# Nanobody variants against thiamine biosynthesis protein ThiS

The target was thiamine biosynthesis protein ThiS from Eubacteriales.

Target sequence: MICINGEMKEGYDEKSLAYMIEQEGFNISRIATEINGEIISKKQYNETILHSGDSIEVVSFVGGG

Starting nanobody, numbered sequentially along the chain: QVQLQESGGGLVQAGGSLRLSCAVSGIPSSITRTYWYRQAPGKQRELVAIIDRKDNTAYADSAKGRFTISRDNTKNTVYLQMDNLKPEDTAVYYCNAKTKYDSYWGQGTQVTVSS

This is the structural model for those sequences.
């Protein structure tokens, strides 16, 4: 289980960050992503693998919701 | 506990520069990332820049190439250097610091850019 923006989610263990961004419907062009408090560059999304216990923050540069 | 105080705002001509400071007190070592937000009258607050503990950064498209976020750990201060300022940069600028479990906000500093 991983935590995305404070919510626990199943099904992302050992999946790429890119996969999670797509499945959750985030707009990749308008976000920054932090794993365990560290910013992950968009160039690394496909190669970054999520593990159980990861805390992910997806932050939007554009207001709205 | 963490407390934040922004400074460095003011009135500046278009094309000018300002450096905002976010001074951190309390337990600064607990902070894992710091953000600059801004809010113009009648608009939603928007994220401008982020810096993490390893000095990785991210910027809004409106800030790229003009704004630089940085940190001086000897002064427990995060900066936003703003160059080539435009009237649309006029806003109250807020710093936001996050620890593992908590989030803290400053009270903001006004930046006004005249044409």
């Amino acid at each position: 289980m991983i935590c995305i923006n404070g919510e626990m989610k199943e099904g992302y263990d050992e999946k790429s960050l890119a996969y999670m961004i797509e499945q959750e419907g985030f707009n990749i062009s308008r976000i920054a992503t932090e794993i365990n408090g560290e910013i992950i560059s968009k160039k690394q999304y496909n190669e970054t693998i999520l593990h159980s216990g990861d805390s992910i923050e997806v932050v939007s540069f554009v207001g709205g919701g | 506990q963490v407390q934040l105080q922004e400074s460095g705002g003011g009135l500046v001509q278009a094309g000018g520069s300002l450096r905002l400071s976010c001074a951190v007190s309390g337990i600064p070592s607990s902070i894992t990332r710091t953000y600059w937000y801004r809010q113009a009258p009648g608009k939603q607050r928007e994220l401008v820049a982020i810096i993490d503990r390893k000095d990785n950064t991210a910027y809004a498209d409106s800030a790229k190439g003009r704004f630089t976020i940085s940190r001086d750990n000897t002064k427990n201060t995060v900066y936003l250097q703003m160059d080539n300022l435009k009237p649309e940069d006029t806003a109250v600028y807020y710093c936001n610091a996050k620890t593992k479990y908590d989030s803290y906000w400053g009270q903001g500093t006004q930046v006004t850019v005249s044409s």

All structures and binding effects described here were computed, not measured.

## R33Q/Y35R/Y59N

Against the starting design, R33Q/Y35R/Y59N was predicted to make a far poorer binder. In the parent, CDR1 residue R33 formed a salt bridge with target E34 and lay against target G37, while Y35 hydrogen-bonded to the same glutamate. Binder Y59, in CDR2, only grazed target F61. The variant could not be placed reliably, so its contacts were unknown. Changing both partners of E34 may have been costly, but no swap could be blamed alone. The starting design remained the parent.

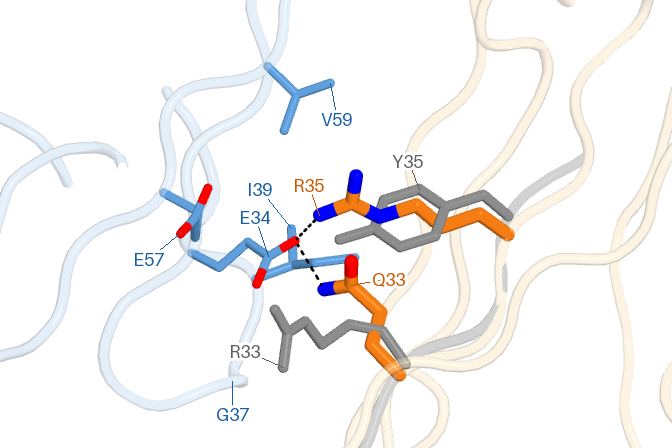
R33Q and Y35R near target E34 and G37, with old side chains in gray, new ones in orange and target residues in blue. The close-ups each come from a single predicted structure, whose polar contacts are dashed; a bond that most other predictions lack is treated as absent in the text.

## T32V/I50V/Y59F

Per the model, T32V/I50V/Y59F probably lowered affinity sharply, and it was set aside. Binder T32 in CDR1 had brushed target G37, and Y59 had brushed target F61. The substantial contact came from I50 in CDR2, which rested on target I39 and F61. Each swap was conservative, removing a hydroxyl or shortening a side chain, yet no dependable complex emerged. Thinner hydrophobic contact at position 50 was one possible cause.

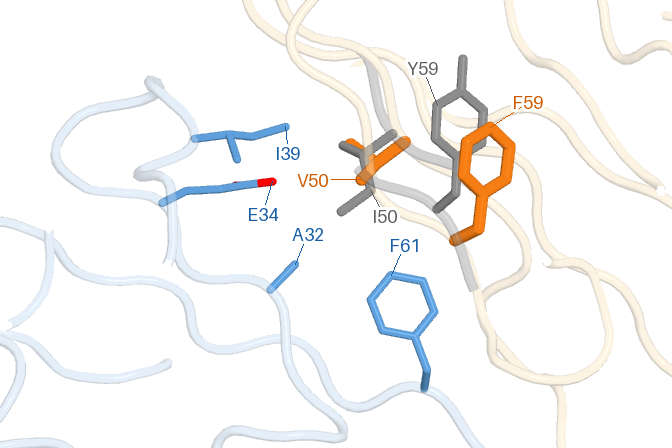
I50V and Y59F beside target I39 and F61.

## R33K/Y35T/A58M

The R33K/Y35T/A58M variant showed greatly reduced predicted binding and was dropped. Lysine kept the positive charge at binder position 33, but threonine lacked the reach of Y35, which had hydrogen-bonded to target E34. Methionine added bulk in CDR2, where A58 had met target F61. With no trustworthy pose to inspect, the only lesson was that keeping the charge was not enough in this combination.

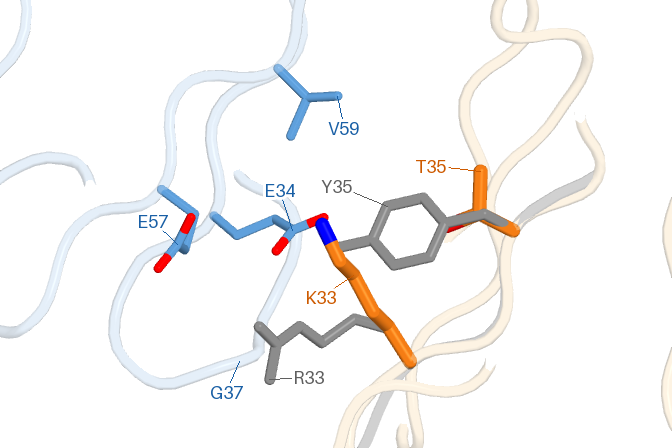
R33K and Y35T laid onto the parent's pose, near target E34, G37 and E57.

## R33G

The model flagged R33G for a gain in affinity, and this variant became the parent. Glycine gave up the salt bridge to target E34, barely reaching that residue, and binder I50 lost contact with target I39. In exchange, binder Y35 gained contact with target V59, and CDR2 residue R53 settled against target G37 with a backbone-to-backbone hydrogen bond. Removing the long arginine may have let the neighboring loop seat more closely. An exposed salt bridge competes with water and can be worth less than a good backbone fit.

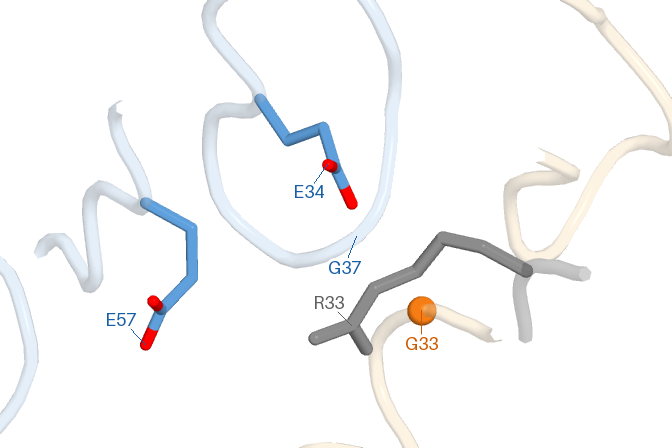
R33G with target E34, G37 and E57.

## P28V/A58I/T99S

If tested, P28V/A58I/T99S would be expected to come out ahead of the parent, and all three swaps were carried forward. Binder position 28 in CDR1 made no lasting target contact before or after, and position 99 in CDR3 merely skimmed target E57 either way. The visible change was at position 58, where alanine had only brushed target I39 and F61 and isoleucine fitted against both. Better hydrophobic burial was a plausible explanation, although A58I was not examined alone.

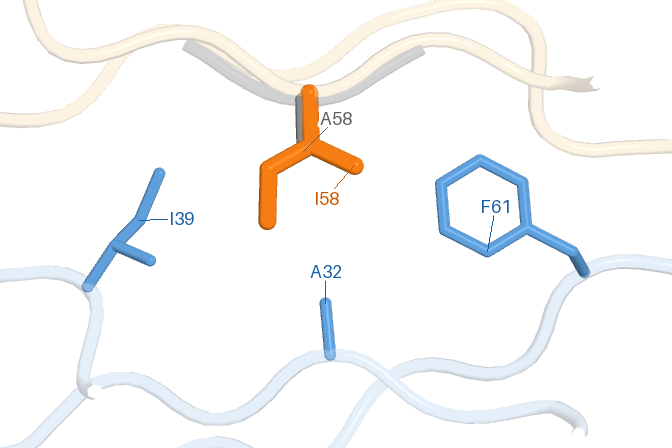
A58I with target A32, I39 and F61.

## I50V/D52T/T57A

Against the new parent, I50V/D52T/T57A was predicted to give a much poorer binder and was not kept. All three swaps lay in CDR2. Binder I50 had contacted target F61, and T57 had lightly touched target I39. D52 had lain against target E38 and I39 and hydrogen-bonded to the I39 backbone. Such bonds depend on precise geometry, which a branched threonine might not reproduce, but the model found no convincing pose in which to check this.

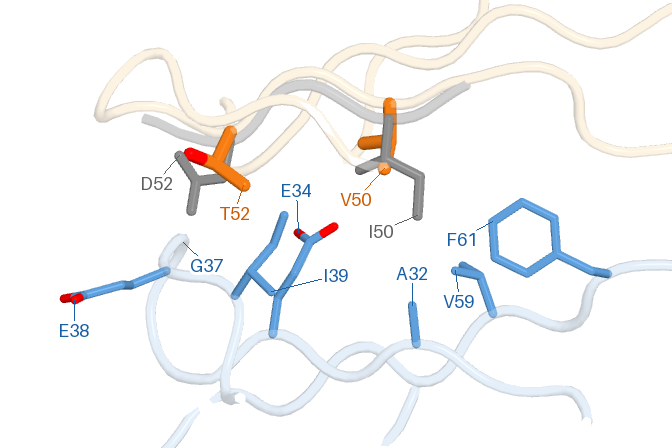
D52T and I50V laid onto the parent's pose, near target E38, I39 and F61.

## I50S/D52T/I58M

According to the model, I50S/D52T/I58M probably cut affinity steeply, so the parent stayed. Serine put a small polar group where binder I50 had met the ring of target F61. Flexible methionine replaced I58 over target I39 and F61, and the aspartate that bonded to the I39 backbone was again removed. The variant's position was unresolved, and any of these changes could have contributed.

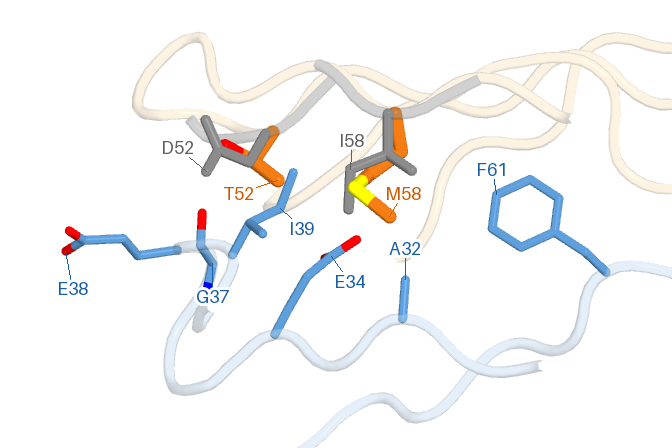
I58M and D52T laid onto the parent's pose, near target E38, I39 and F61.

## I58N

The I58N variant showed reduced binding in the prediction and was rejected. Binder N58 still contacted target F61 but no longer met target I39. A new contact between framework residue L47 and target S60 did not make up the difference. Asparagine is close to isoleucine in size but polar, so this single swap supported the idea that the I39/F61 patch favored a hydrophobic partner.

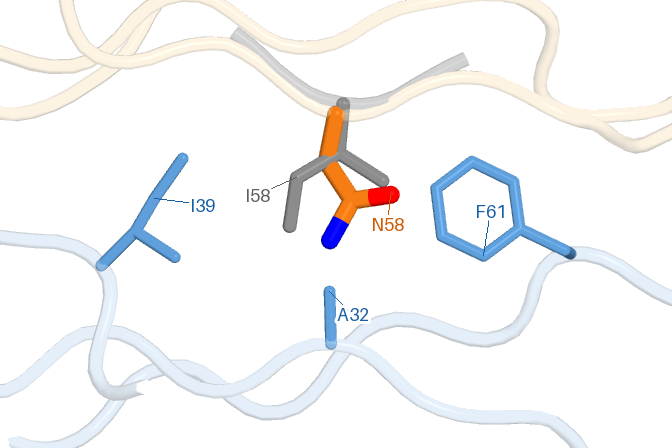
I58N with target A32, I39 and F61.

## G33R/I58V/Y101H

G33R/I58V/Y101H was flagged for a predicted loss of affinity and was not adopted. The restored binder R33 formed salt bridges with target E34 and E57. V58 contacted target A32, I39 and F61, and binder I50 and N56 also reached I39. However, binder R53 lost its hold on target G37, including the backbone hydrogen bond. In CDR3, H101 gave up the contacts Y101 had made with target C3 and M8, and K100 left C3.

The changes at G37 mirrored those seen with R33G, suggesting that arginine at position 33 competed with the close approach of R53. The CDR3 losses may also have mattered.

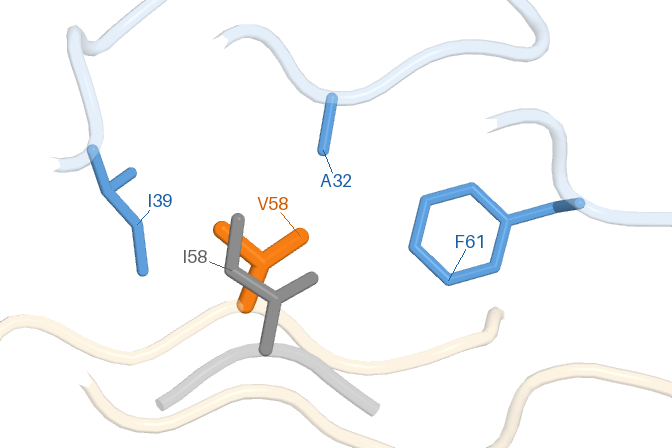
I58V with target A32, I39 and F61.

## I50R/R53N/K98H

In a test, I50R/R53N/K98H would be expected to fall far behind the parent, and it went no further. Arginine introduced a charge where binder I50 had contacted target F61. Asparagine replaced R53 beside target G37, and histidine, mostly uncharged at neutral pH, replaced the CDR3 lysine that paired with target E57. The model could not settle on a binding mode, leaving the effects inseparable.

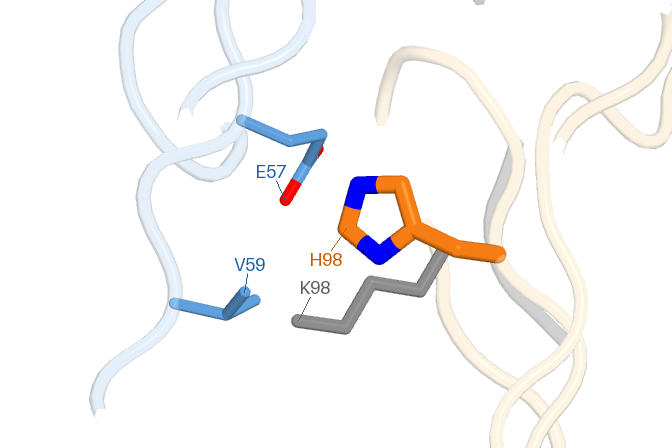
K98H laid onto the parent's pose, with target E57 and V59.

## R53P

Relative to the parent, R53P was predicted to yield a far poorer binder and was discarded. Binder R53 had rested on target G37, with a hydrogen bond joining their backbones. Proline has no amide hydrogen to donate and restricts backbone angles, so it may have broken that bond or bent CDR2. No reliable pose was available to distinguish these explanations, but this swap alone was enough to unsettle the modelled complex.

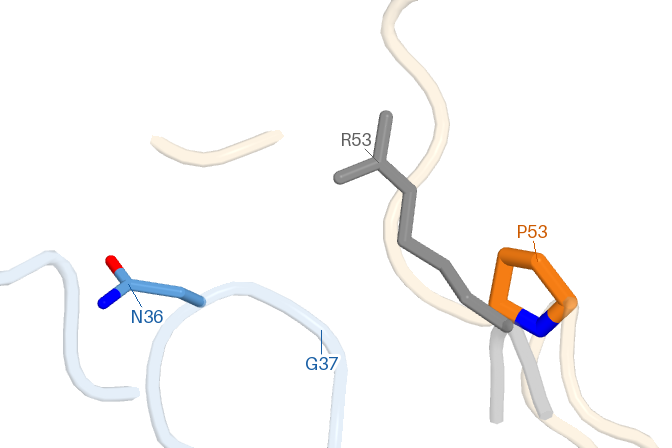
R53P laid onto the parent's pose, with target N36 and G37.

## K98M

By the model's estimate, K98M probably lowered affinity, and lysine was retained. Binder K98 had formed a salt bridge with target E57, whereas methionine hardly reached that residue. Because methionine keeps much of lysine's length and flexibility, the comparison pointed to charge as the useful feature. Unlike the salt bridge at position 33, this one appeared worth keeping.

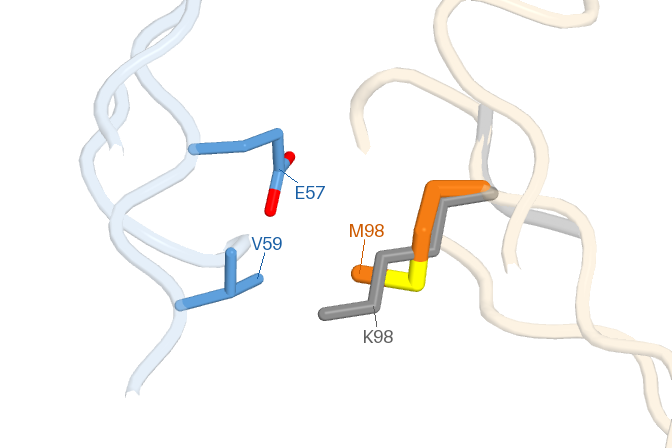
K98M with target E57 and V59.

## Y35N/K54Y/K98H

The Y35N/K54Y/K98H variant showed much weaker modelled binding and was set aside. Binder Y35 had hydrogen-bonded to target E34 and lain against E34 and V59, but the shorter asparagine only grazed V59. In CDR2, Y54 contacted target G37 and E38 without the salt bridge K54 had made to E38. Binder H98 hydrogen-bonded to E34 and touched target E57, but no longer formed an ion pair. The new contacts apparently could not replace the lost charge pairing and the tyrosine at position 35.

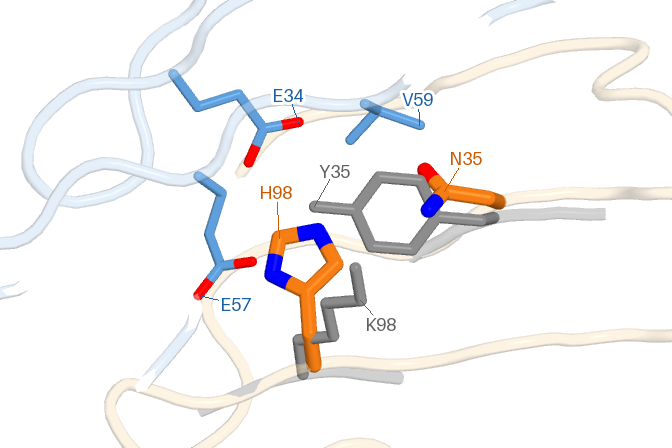
K98H and Y35N with target E34, E57 and V59.

## K54A

The model flagged K54A for a loss of affinity, leaving the parent in place. Binder K54 had lain alongside target E38 and formed a salt bridge with it, while alanine made no persistent target contact. The swap removed both reach and charge. It suggested that a long, basic side chain suited this acidic spot, consistent with the earlier variant containing K54Y.

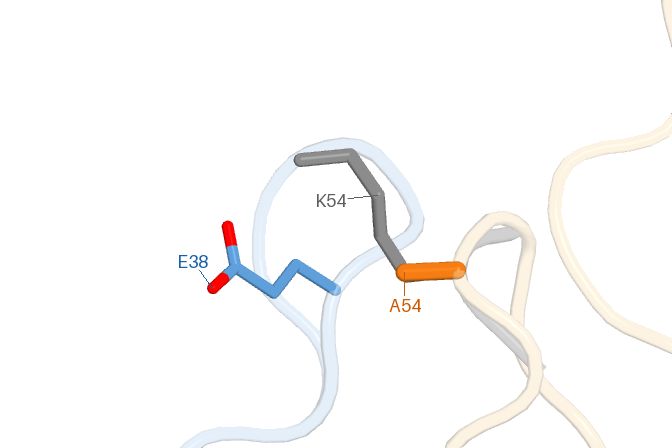
K54A with target E38.

## Y101D

If tested, Y101D would be expected to trail the parent, and it was not carried forward. Binder Y101 had rested against target C3 and M8, whose sulfur-containing side chains suit an aromatic ring. The short, charged aspartate held neither contact, and neighboring binder K100 also lost C3. The same losses had appeared in the variant containing Y101H, suggesting that tyrosine helped hold this stretch of CDR3 against the target.

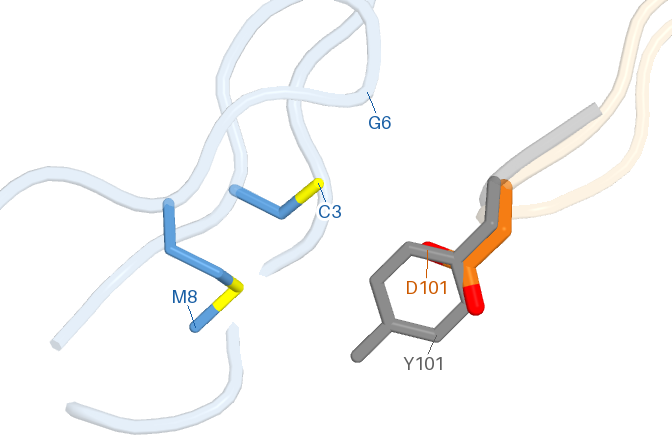
Y101D with target C3, G6 and M8.

## I50S/D52W/I58L

Compared with the parent, I50S/D52W/I58L was predicted to be a far poorer binder and was dropped. Serine shrank the binder's hydrophobic surface facing target F61, and leucine changed the branching of the side chain over target I39 and F61. Tryptophan placed a large ring where the compact D52 had bonded to the I39 backbone. Crowding and lost contact were both plausible, but the pose was too uncertain to confirm either.

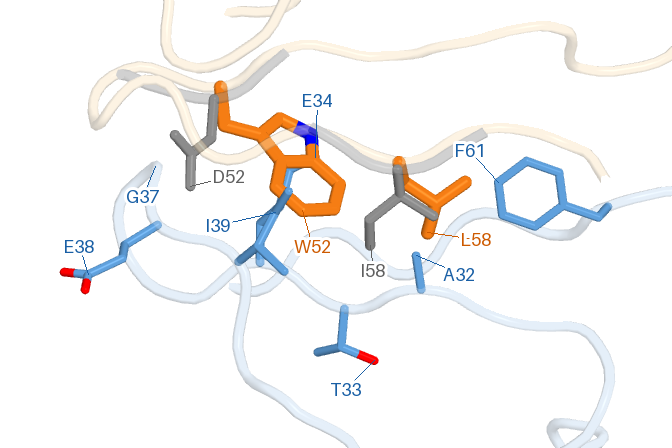
D52W and I58L laid onto the parent's pose, near target E38, I39 and F61.

## K100D

Per the model, K100D probably reduced affinity, so the parent was kept. Binder K100 had contacted target C3 and S55. Aspartate stayed against S55 and hydrogen-bonded to it, but lost C3. Binder R53 also gained a hydrogen bond to the backbone of target N36. These added bonds did not bring a better result, perhaps because lysine's long aliphatic stem suited C3 or because a negative charge was unwelcome on this acidic target.

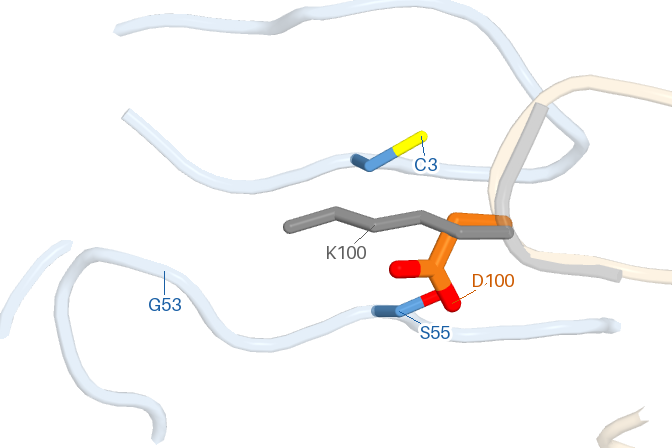
K100D with target C3, G53 and S55.

## The final design and what ThiS favored

The best design carried P28V/R33G/A58I/T99S. It was predicted to bind far better than the starting nanobody, and its modelled interface was of moderate confidence.

Final sequence: QVQLQESGGGLVQAGGSLRLSCAVSGIVSSITGTYWYRQAPGKQRELVAIIDRKDNTIYADSAKGRFTISRDNTKNTVYLQMDNLKPEDTAVYYCNAKSKYDSYWGQGTQVTVSS

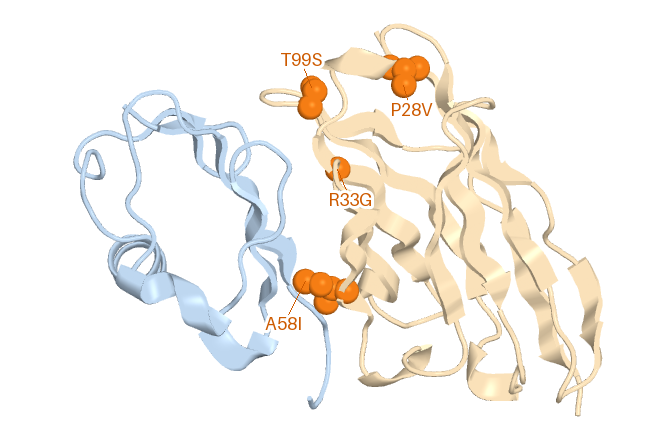
The whole final complex, with the target in pale blue, the binder in pale orange and side chains that differ from the start as orange spheres.

The predictions favored hydrophobic cover for target I39, V59 and F61, supplied by binder I50 and I58 together with framework L47 and A60. Isoleucine did better than polar asparagine at position 58. Along target G37 to I39, they favored a close fit to the backbone, with hydrogen bonds from binder D52 and the main chain of R53, helped by glycine in place of arginine at position 33.

The target's glutamates were matched by lysines at binder positions 54 and 98, facing E38 and E57, and by the hydrogen-bonding Y35, facing E34. Target C3 and M8 favored the aromatic Y101 in CDR3, with the long K100 beside it contacting C3 and S55.

The predictions argued against proline at binder position 53, uncharged replacements for K54 or K98, and aspartate at 100 or 101. Every variant that altered Y35, I50 or D52 fared far worse, although each carried other swaps, so the need for those particular residues remained an inference. Extra salt bridges and hydrogen bonds were not favored when they came at the expense of close fit elsewhere.